Biochemist: The target is a nucleotidyl transferase of the AbiEii/AbiGii toxin family, from Thermodesulfobacteriota.

Its sequence: MSGEAVIHIDILSDAQKKVLPALGKALANTDFYLAGGTALALQVGHRQSMDFDWFIPKLGDPEILFNRLKSLDIVFEIQSISFETVYLSIGTIQMSFIGYEYPMLQPKVLWTEFGVHLAGMNDIACMKLSAIASRGSRKDFF

The starting 74-residue minibinder: SSNSIDDLIEALARKLDRREKDPGVSRRVRKIFREFRKVLEEIRDSDLSDEEKFREILENMEPLEEAIKRAQQQ

A model of the two together, with the target as the first chain:
């Protein structure tokens, strides 16, 4: 008998919880998944975490993402766009959307309440080392 | 796999090997990565549970990041 993974939604603020239903719908049926510090905190429950860091094998044209958000009447503010990387905010919540083409070690975890996936914990650890090993800080991953 | 923590450590070692072979990485930074590899080996060989090994790996990434930042500022 397998136990289902527990998602520690308590590590999120009320503001983060309020944006998740629409954001989950916008990202449903896409290859986006959550990683970074918030994805770890949701699985471990060890601390609060404020940002959402979304990853996809290939981000491509960011207008596709923006149109999905707009179609659900999500108001967002673009902070920056660069190659395979978008930073934006929804209300006070900072978010990143990042292309990450490397294969995963583990199956993703389905967060059924919102229809989104989380990276497995081993993959979160590998992604953290990748950010450290590159010269530029990837602190918004973690 | 039946040994998920060993899979993680092997994946981390491959990333470190790639960076240690990069000619753009300084000798100081290369040494820091080699020291982290030794930390991973000690964790792998320890009596800790897999959950404890995972936490030790993550906890050791913070001082690694700080050491890299300091070495690159010099």
């Amino acid at each position: 008998m397998s136990g289902e993974a527990v998602i520690h939604i308590d590590i999120l603020s009320d503001a983060q919880k309020k944006v998740l239903p629409a954001l989950g719908k916008a990202l449903a049926n896409t290859d986006f998944y959550l990683a970074g510090g918030t994805a770890l905190a949701l699985q471990v429950g060890h601390r609060q975490s404020m940002d959402f860091d979304w990853f996809i094998p290939k981000l491509g044209d960011p207008e596709i993402l923006f149109n999905r958000l707009k179609s659900l009447d999500i108001v967002f503010e673009i902070q920056s766009i660069s190659f395979e990387t978008v930073y934006l905010s929804i209300g006070t919540i900072q978010m990143s959307f990042i292309g990450y083409e490397y294969p995963m070690l583990q199956p993703k975890v389905l967060w059924t309440e919102f229809g989104v996936h989380l990276a497995g914990m081993n993959d979160i650890a590998c992604m953290k080392l990748s950010a450290i090993a590159s010269r530029g800080s990837r602190k918004d991953f973690f | 796999s039946s040994n998920s923590i060993d899979d993680l450590i092997e994946a981390l070692a491959r990333k470190l090997d790639r960076r240690e072979k990069d000619p753009g990485v300084s000798r100081r930074v290369r040494k820091i990565f080699r020291e982290f590899r030794k930390v991973l080996e000690e964790i792998r060989d320890s009596d800790l549970s897999d959950e404890e090994k995972f936490r030790e790996i993550l906890e050791n990434m913070e001082p690694l990041e700080e050491a890299i930042k300091r070495a690159q500022q010099q």

Where do they meet?

Structural biologist: On a mostly helical surface, chiefly target residues Met121 to Arg135, with Leu40 and Leu105 nearby. All structures and binding effects here are computed, not measured. Each trial mutates the parent, meaning the best binder so far, and the contact partners I name belong to the target.

Biochemist: What comes of lysine 15 to methionine with arginine 37 to lysine?

Structural biologist: Lys15, in helix 1, touches Cys126 and Leu129 and hydrogen-bonds to Ser130; Arg37, in helix 2, has no lasting contact. The pair gives a predicted gain and becomes the parent. Met15 lies against all three partners plus Tyr102, while Lys37 stays free. An uncharged chain probably suits this largely nonpolar patch, though neither mutation is tested alone.

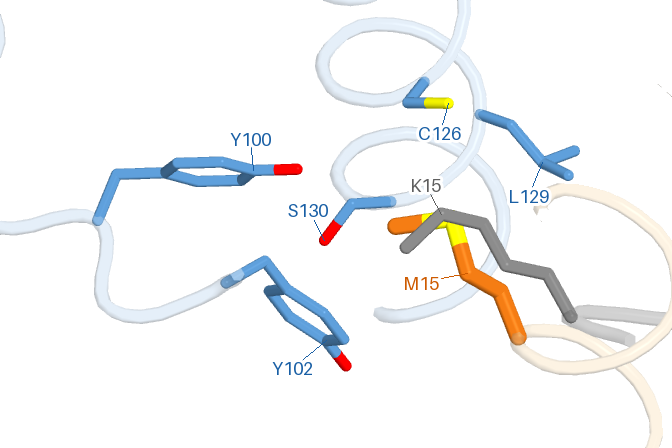
Lysine 15 to methionine, with the old side chain gray, the new one orange, and target residues including Tyr102, Cys126 and Leu129 blue. In every panel, a dashed line is a polar contact in that particular model; only those that persist from model to model count as bonds in the text.

Biochemist: And methionine 61 to leucine?

Structural biologist: Met61 reaches from helix 3 to Ala125, Lys128, Leu129 and Ile132. This is a predicted loss. Leucine misses Ala125, perhaps because its branched chain has less reach.

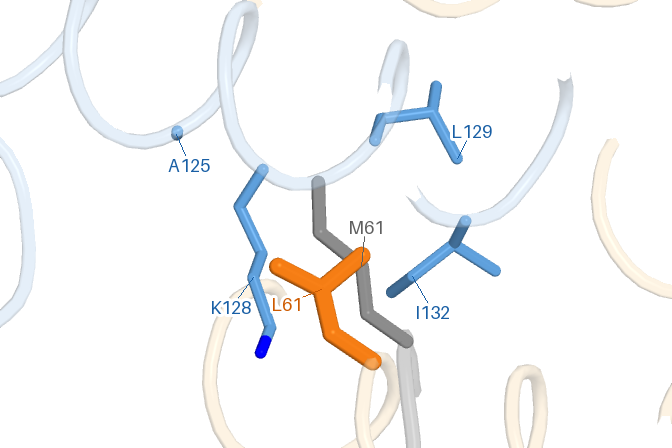
Methionine 61 to leucine beside target Ala125, Lys128, Leu129 and Ile132.

Biochemist: Suppose asparagine 3 to threonine accompanies methionine 61 to leucine?

Structural biologist: Asn3, in a loop, rests against Gln106. Now the predicted loss is large. Leu61 again misses Ala125, and Thr3 lets go of Gln106, which may explain the extra cost.

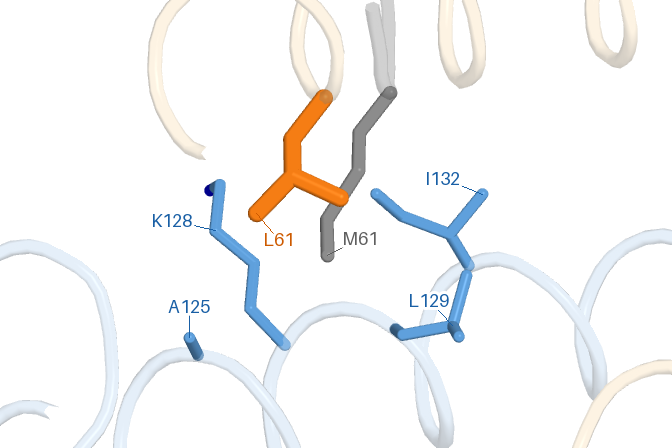
Methionine 61 to leucine among target Ala125, Lys128, Leu129 and Ile132.

Biochemist: What about leucine 8 to alanine with valine 29 to methionine?

Structural biologist: Leu8 in helix 1 covers Asn122 and Ala125; Val29 in helix 2 meets Gly136. A large loss is predicted, with no reliable placement of the binder. Alanine may leave a gap, but either mutation could be responsible.

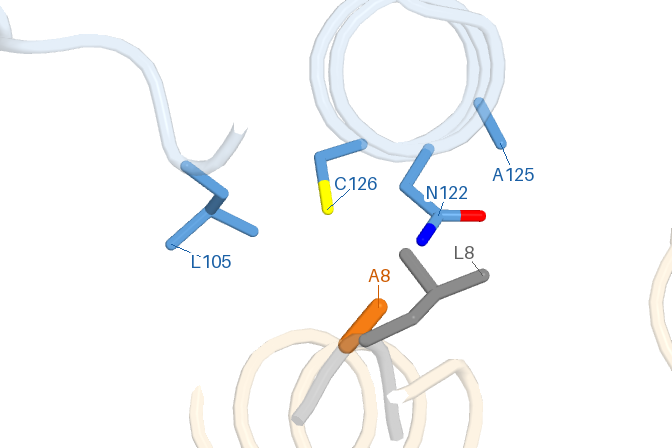
Leucine 8 to alanine near target Asn122 and Ala125.

Biochemist: How does leucine 16 to glutamate fare?

Structural biologist: Leu16, in helix 1, leans on Leu129. The mutation brings a large predicted loss. The binder shifts and Glu16 finds no stable partner, probably because a charge is unwelcome beside that nonpolar side chain.

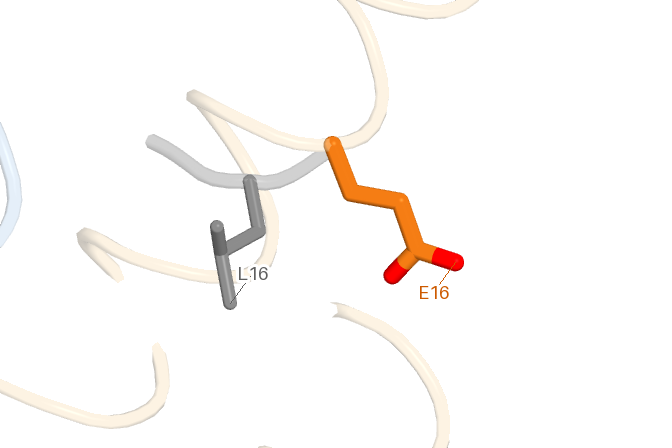
Leucine 16 to glutamate, with the parent overlaid on the variant's pose.

Biochemist: Alanine 11 to leucine, together with glutamate 51 to leucine?

Structural biologist: Ala11 in helix 1 touches Leu105; Glu51 in helix 3 has no regular partner. The result is a predicted loss. Leu11 meets Cys126 instead, and Leu51 grazes target Val44. Contacts also appear elsewhere, so the cause is unclear.

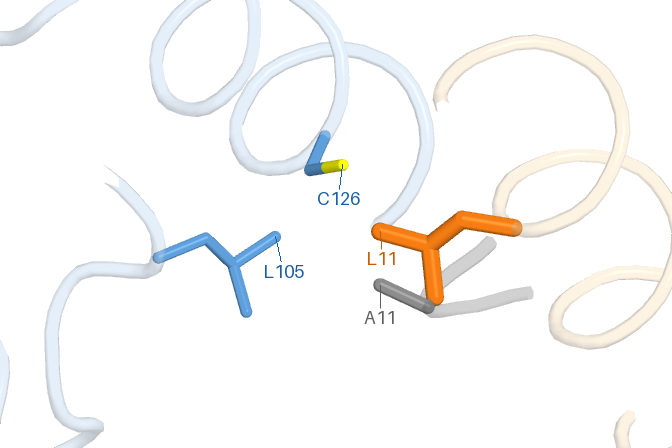
Alanine 11 to leucine beside target Leu105 and Cys126.

Biochemist: What of leucine 16 to serine with valine 25 to proline?

Structural biologist: Leu16 contacts Leu129, while Val25, in a loop, brushes Gly136 and Ser137. Predicted binding is about unchanged. Ser16 just reaches Leu129, and Pro25 skims Gly136. Glutamate's problem at position 16 may therefore be its charge, more than the missing leucine.

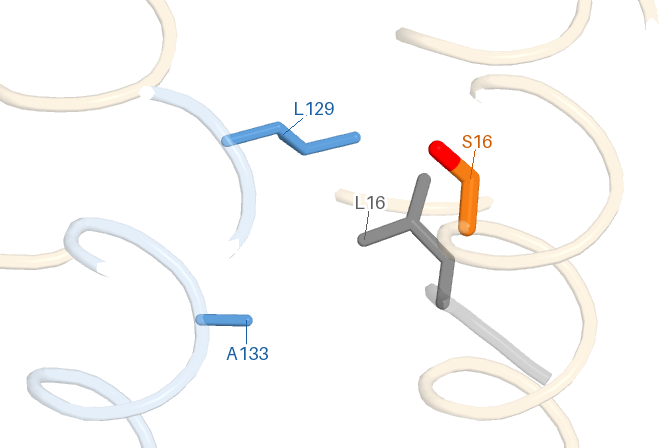
Leucine 16 to serine near target Leu129 and Ala133.

Biochemist: And phenylalanine 33 to tyrosine?

Structural biologist: Phe33, in helix 2, sits against Ala133. The prediction hardly moves. Tyrosine keeps that contact, and its hydroxyl apparently adds little.

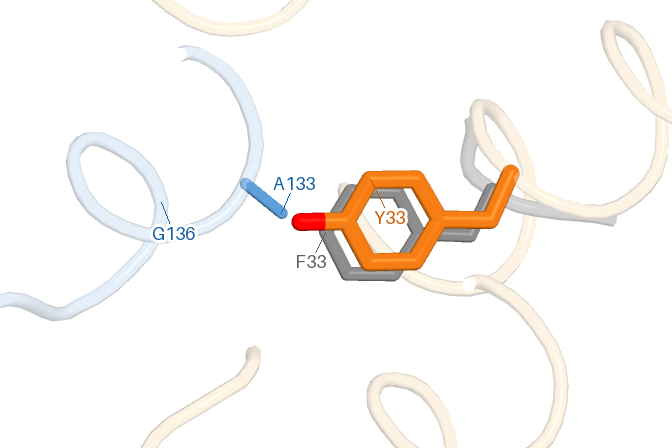
Phenylalanine 33 to tyrosine beside target Ala133 and Gly136.

Biochemist: What happens with arginine 19 to tyrosine and leucine 64 to alanine?

Structural biologist: Arg19 in helix 1 hydrogen-bonds to the Ser130 backbone and touches Ala133 and Ser134; Leu64 in helix 3 meets Ile132. Neither gain nor loss is predicted. Tyr19 lies on Leu129 and Ala133, and Ala64 loses contact. A new salt bridge from binder Glu65 to Lys128 may help compensate.

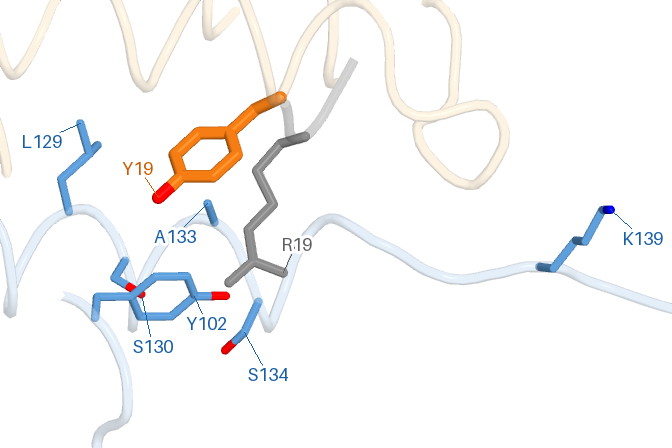
Arginine 19 to tyrosine near target Leu129, Ser130, Ala133 and Ser134.

Biochemist: Valine 29 to isoleucine?

Structural biologist: Val29 rests on Gly136. The variant is predicted to roughly match the parent. Ile29 only brushes that glycine, which offers no side chain for the extra carbon to meet.

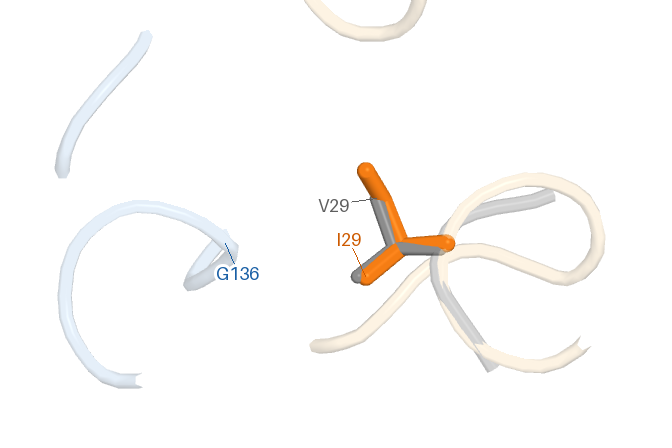
Valine 29 to isoleucine beside target Gly136.

Biochemist: How about leucine 12 to glutamine with valine 25 to alanine?

Structural biologist: Leu12, in helix 1, nestles against Cys126 and Leu129; Val25 skims Gly136 and Ser137. There is a large predicted loss, and no dependable bound arrangement emerges. Burying a polar amide is a plausible cause, though the pair leaves that unproven.

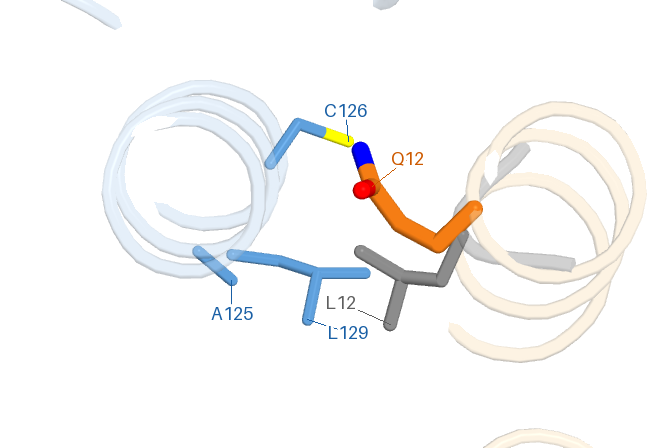
Leucine 12 to glutamine, overlaid on the parent's pose near target Ala125, Cys126 and Leu129.

Biochemist: What does leucine 8 to serine do?

Structural biologist: Leu8 spans Asn122 and Ala125. Changing it alone causes a large predicted loss. Ser8 retains only Asn122, and binder Met15 and Leu58 lose Cys126 and Ala125 respectively, suggesting that leucine's bulk supports neighbouring packing too.

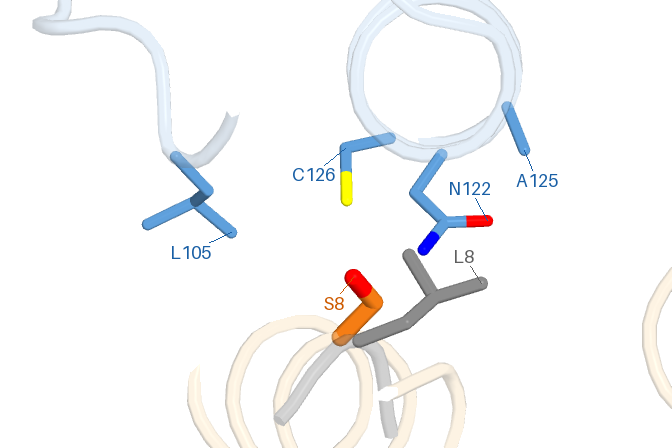
Leucine 8 to serine near target Asn122, Ala125 and Cys126.

Biochemist: And leucine 12 to phenylalanine with glutamine 72 to leucine?

Structural biologist: Leu12 contacts Cys126 and Leu129; Gln72, in helix 3, touches Gly136. The predicted loss is large, leaving the binder's position uncertain. The ring may be too bulky, although this trial cannot separate the mutations.

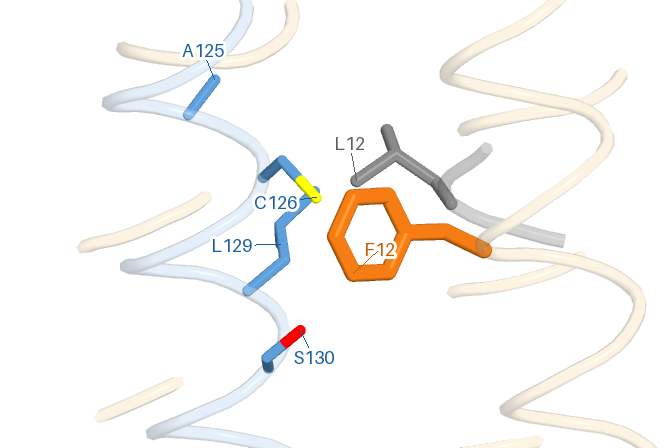
Leucine 12 to phenylalanine beside target Cys126 and Leu129.

Biochemist: What about arginine 55 to phenylalanine?

Structural biologist: Arg55, in helix 3, has no persistent target contact. A gain is predicted, and this variant becomes the parent. Phe55 settles against target Val44, probably extending the hydrophobic interface.

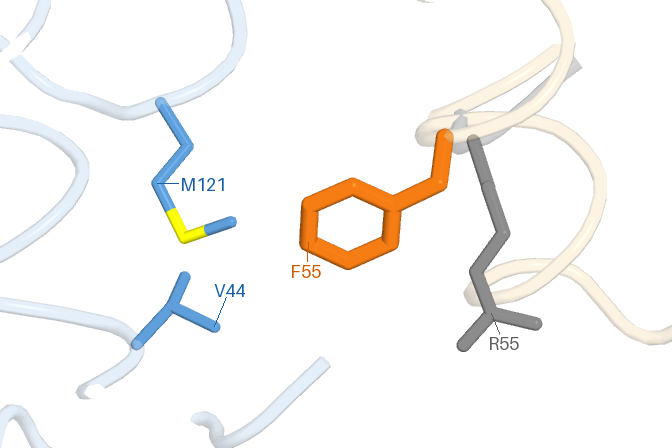
Arginine 55 to phenylalanine near target Val44 and Met121.

Biochemist: Leucine 8 to arginine?

Structural biologist: Leu8 still covers Asn122 and Ala125. This gives a large predicted loss, without a trustworthy pose. A long, charged chain seems no better suited here than a small one.

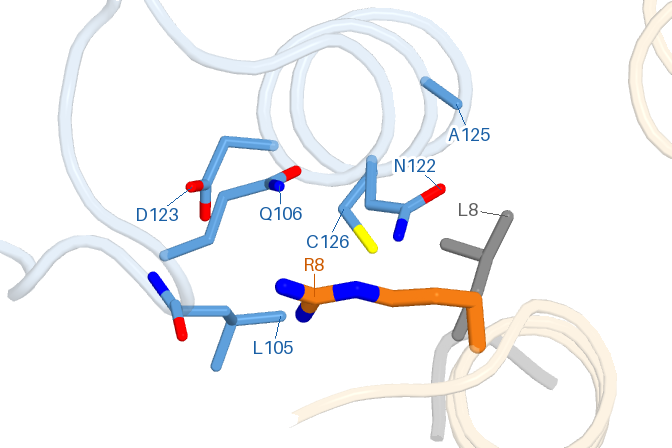
Leucine 8 to arginine near target Asn122, Asp123 and Ala125.

Biochemist: How do isoleucine 68 to valine and lysine 69 to aspartate fare?

Structural biologist: In helix 3, Ile68 touches Arg135 and Lys69 lacks a steady partner. Predicted binding stays level. Val68 meets Ile132 and Asp69 forms a salt bridge with Arg135, whose benefit may be offset by the cost of shedding water.

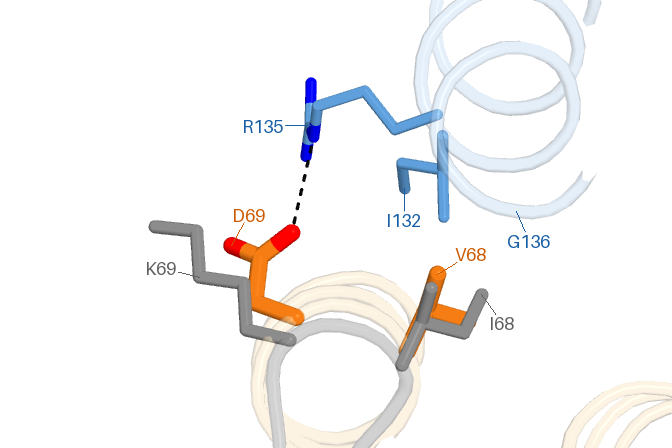
Isoleucine 68 to valine and lysine 69 to aspartate beside target Ile132 and Arg135.

Biochemist: And lysine 38 to arginine with glutamine 72 to leucine?

Structural biologist: Lys38, in helix 2, makes no lasting contact; Gln72 touches Gly136 and hydrogen-bonds to the Arg135 backbone. Little change is predicted. Arg38 stays free and Leu72 rests on Arg135. That tolerance points to Phe12 as the likelier cause of the earlier loss.

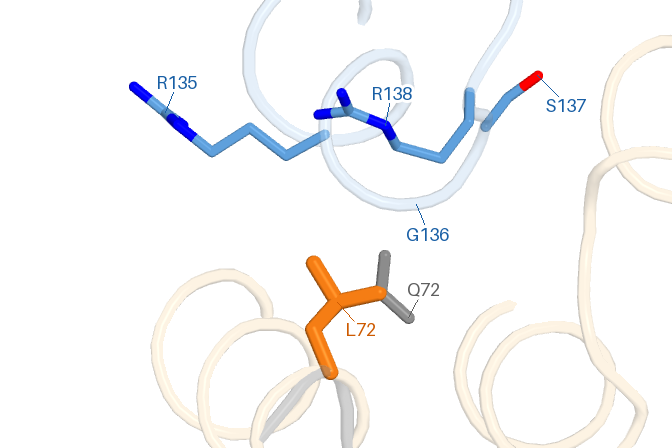
Glutamine 72 to leucine near target Arg135 and Gly136.

Biochemist: What follows from phenylalanine 33 to arginine with glutamate 51 to isoleucine?

Structural biologist: Phe33 meets Ala133, while Glu51 is unengaged. The pair is predicted to be about neutral. Arg33 grazes Ala133 and Ile51 brushes Met121, suggesting that both positions are peripheral.

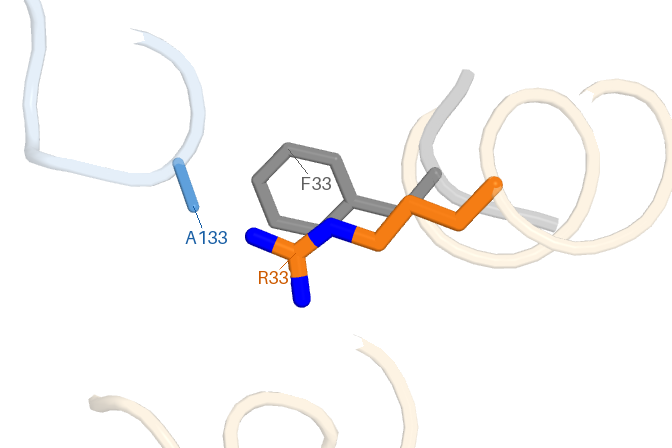
Phenylalanine 33 to arginine beside target Ala133.

Biochemist: And phenylalanine 36 to isoleucine?

Structural biologist: Phe36, in helix 2, lightly touches Leu129. The outcome is a large predicted loss. Ile36 has no stable target contact, but so small a difference hardly explains it. The ring may instead brace the binder's own core.

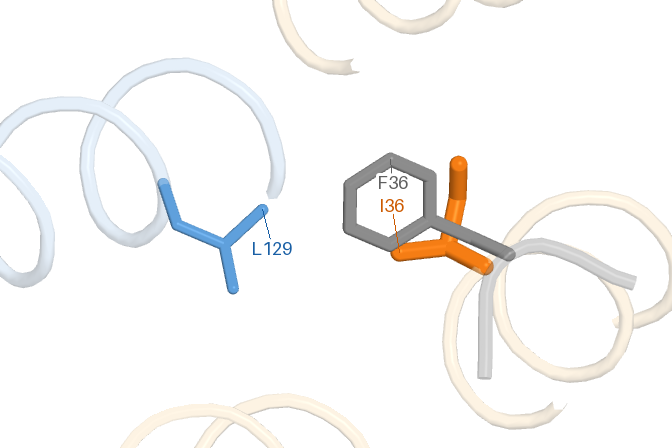
Phenylalanine 36 to isoleucine near target Leu129.

Biochemist: Which design comes out best overall?

Structural biologist: The one carrying lysine 15 to methionine, arginine 37 to lysine and arginine 55 to phenylalanine. It shows a predicted gain over the start, with a confidently modelled interface.

Its sequence: SSNSIDDLIEALARMLDRREKDPGVSRRVRKIFREFKKVLEEIRDSDLSDEEKFFEILENMEPLEEAIKRAQQQ

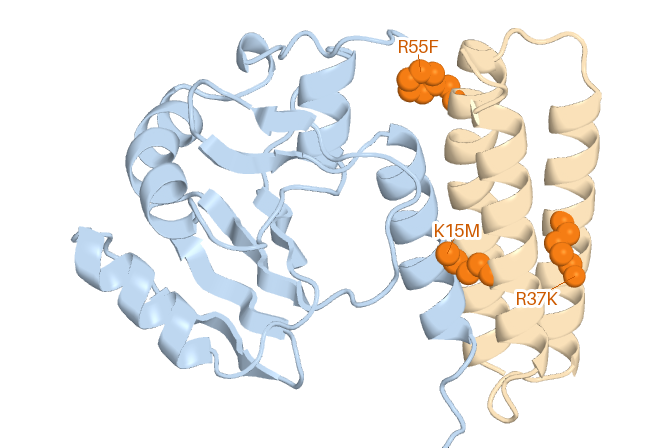
The whole complex, target pale blue and binder pale orange, with binder Met15, Lys37 and Phe55 as orange spheres.

Biochemist: So what does this target want from a binder?

Structural biologist: The predictions favor well-fitted nonpolar side chains along target Ala125, Cys126, Leu129 and Ile132: leucine at binder position 8 and probably 12, methionine at 61 and probably 15. Binder Phe54, never varied, covers target Leu40 and Met121, and Phe55 extends that patch to target Val44. They also favor keeping binder Phe36 and, less certainly, Asn3.

They disfavor small or charged residues at position 8, glutamate at 16, leucine at 61 and, tentatively, polar or aromatic replacements at 12. Binder positions 19, 33, 68 and 72 accept the substitutions tried, and variants with extra salt bridges bring no predicted gain.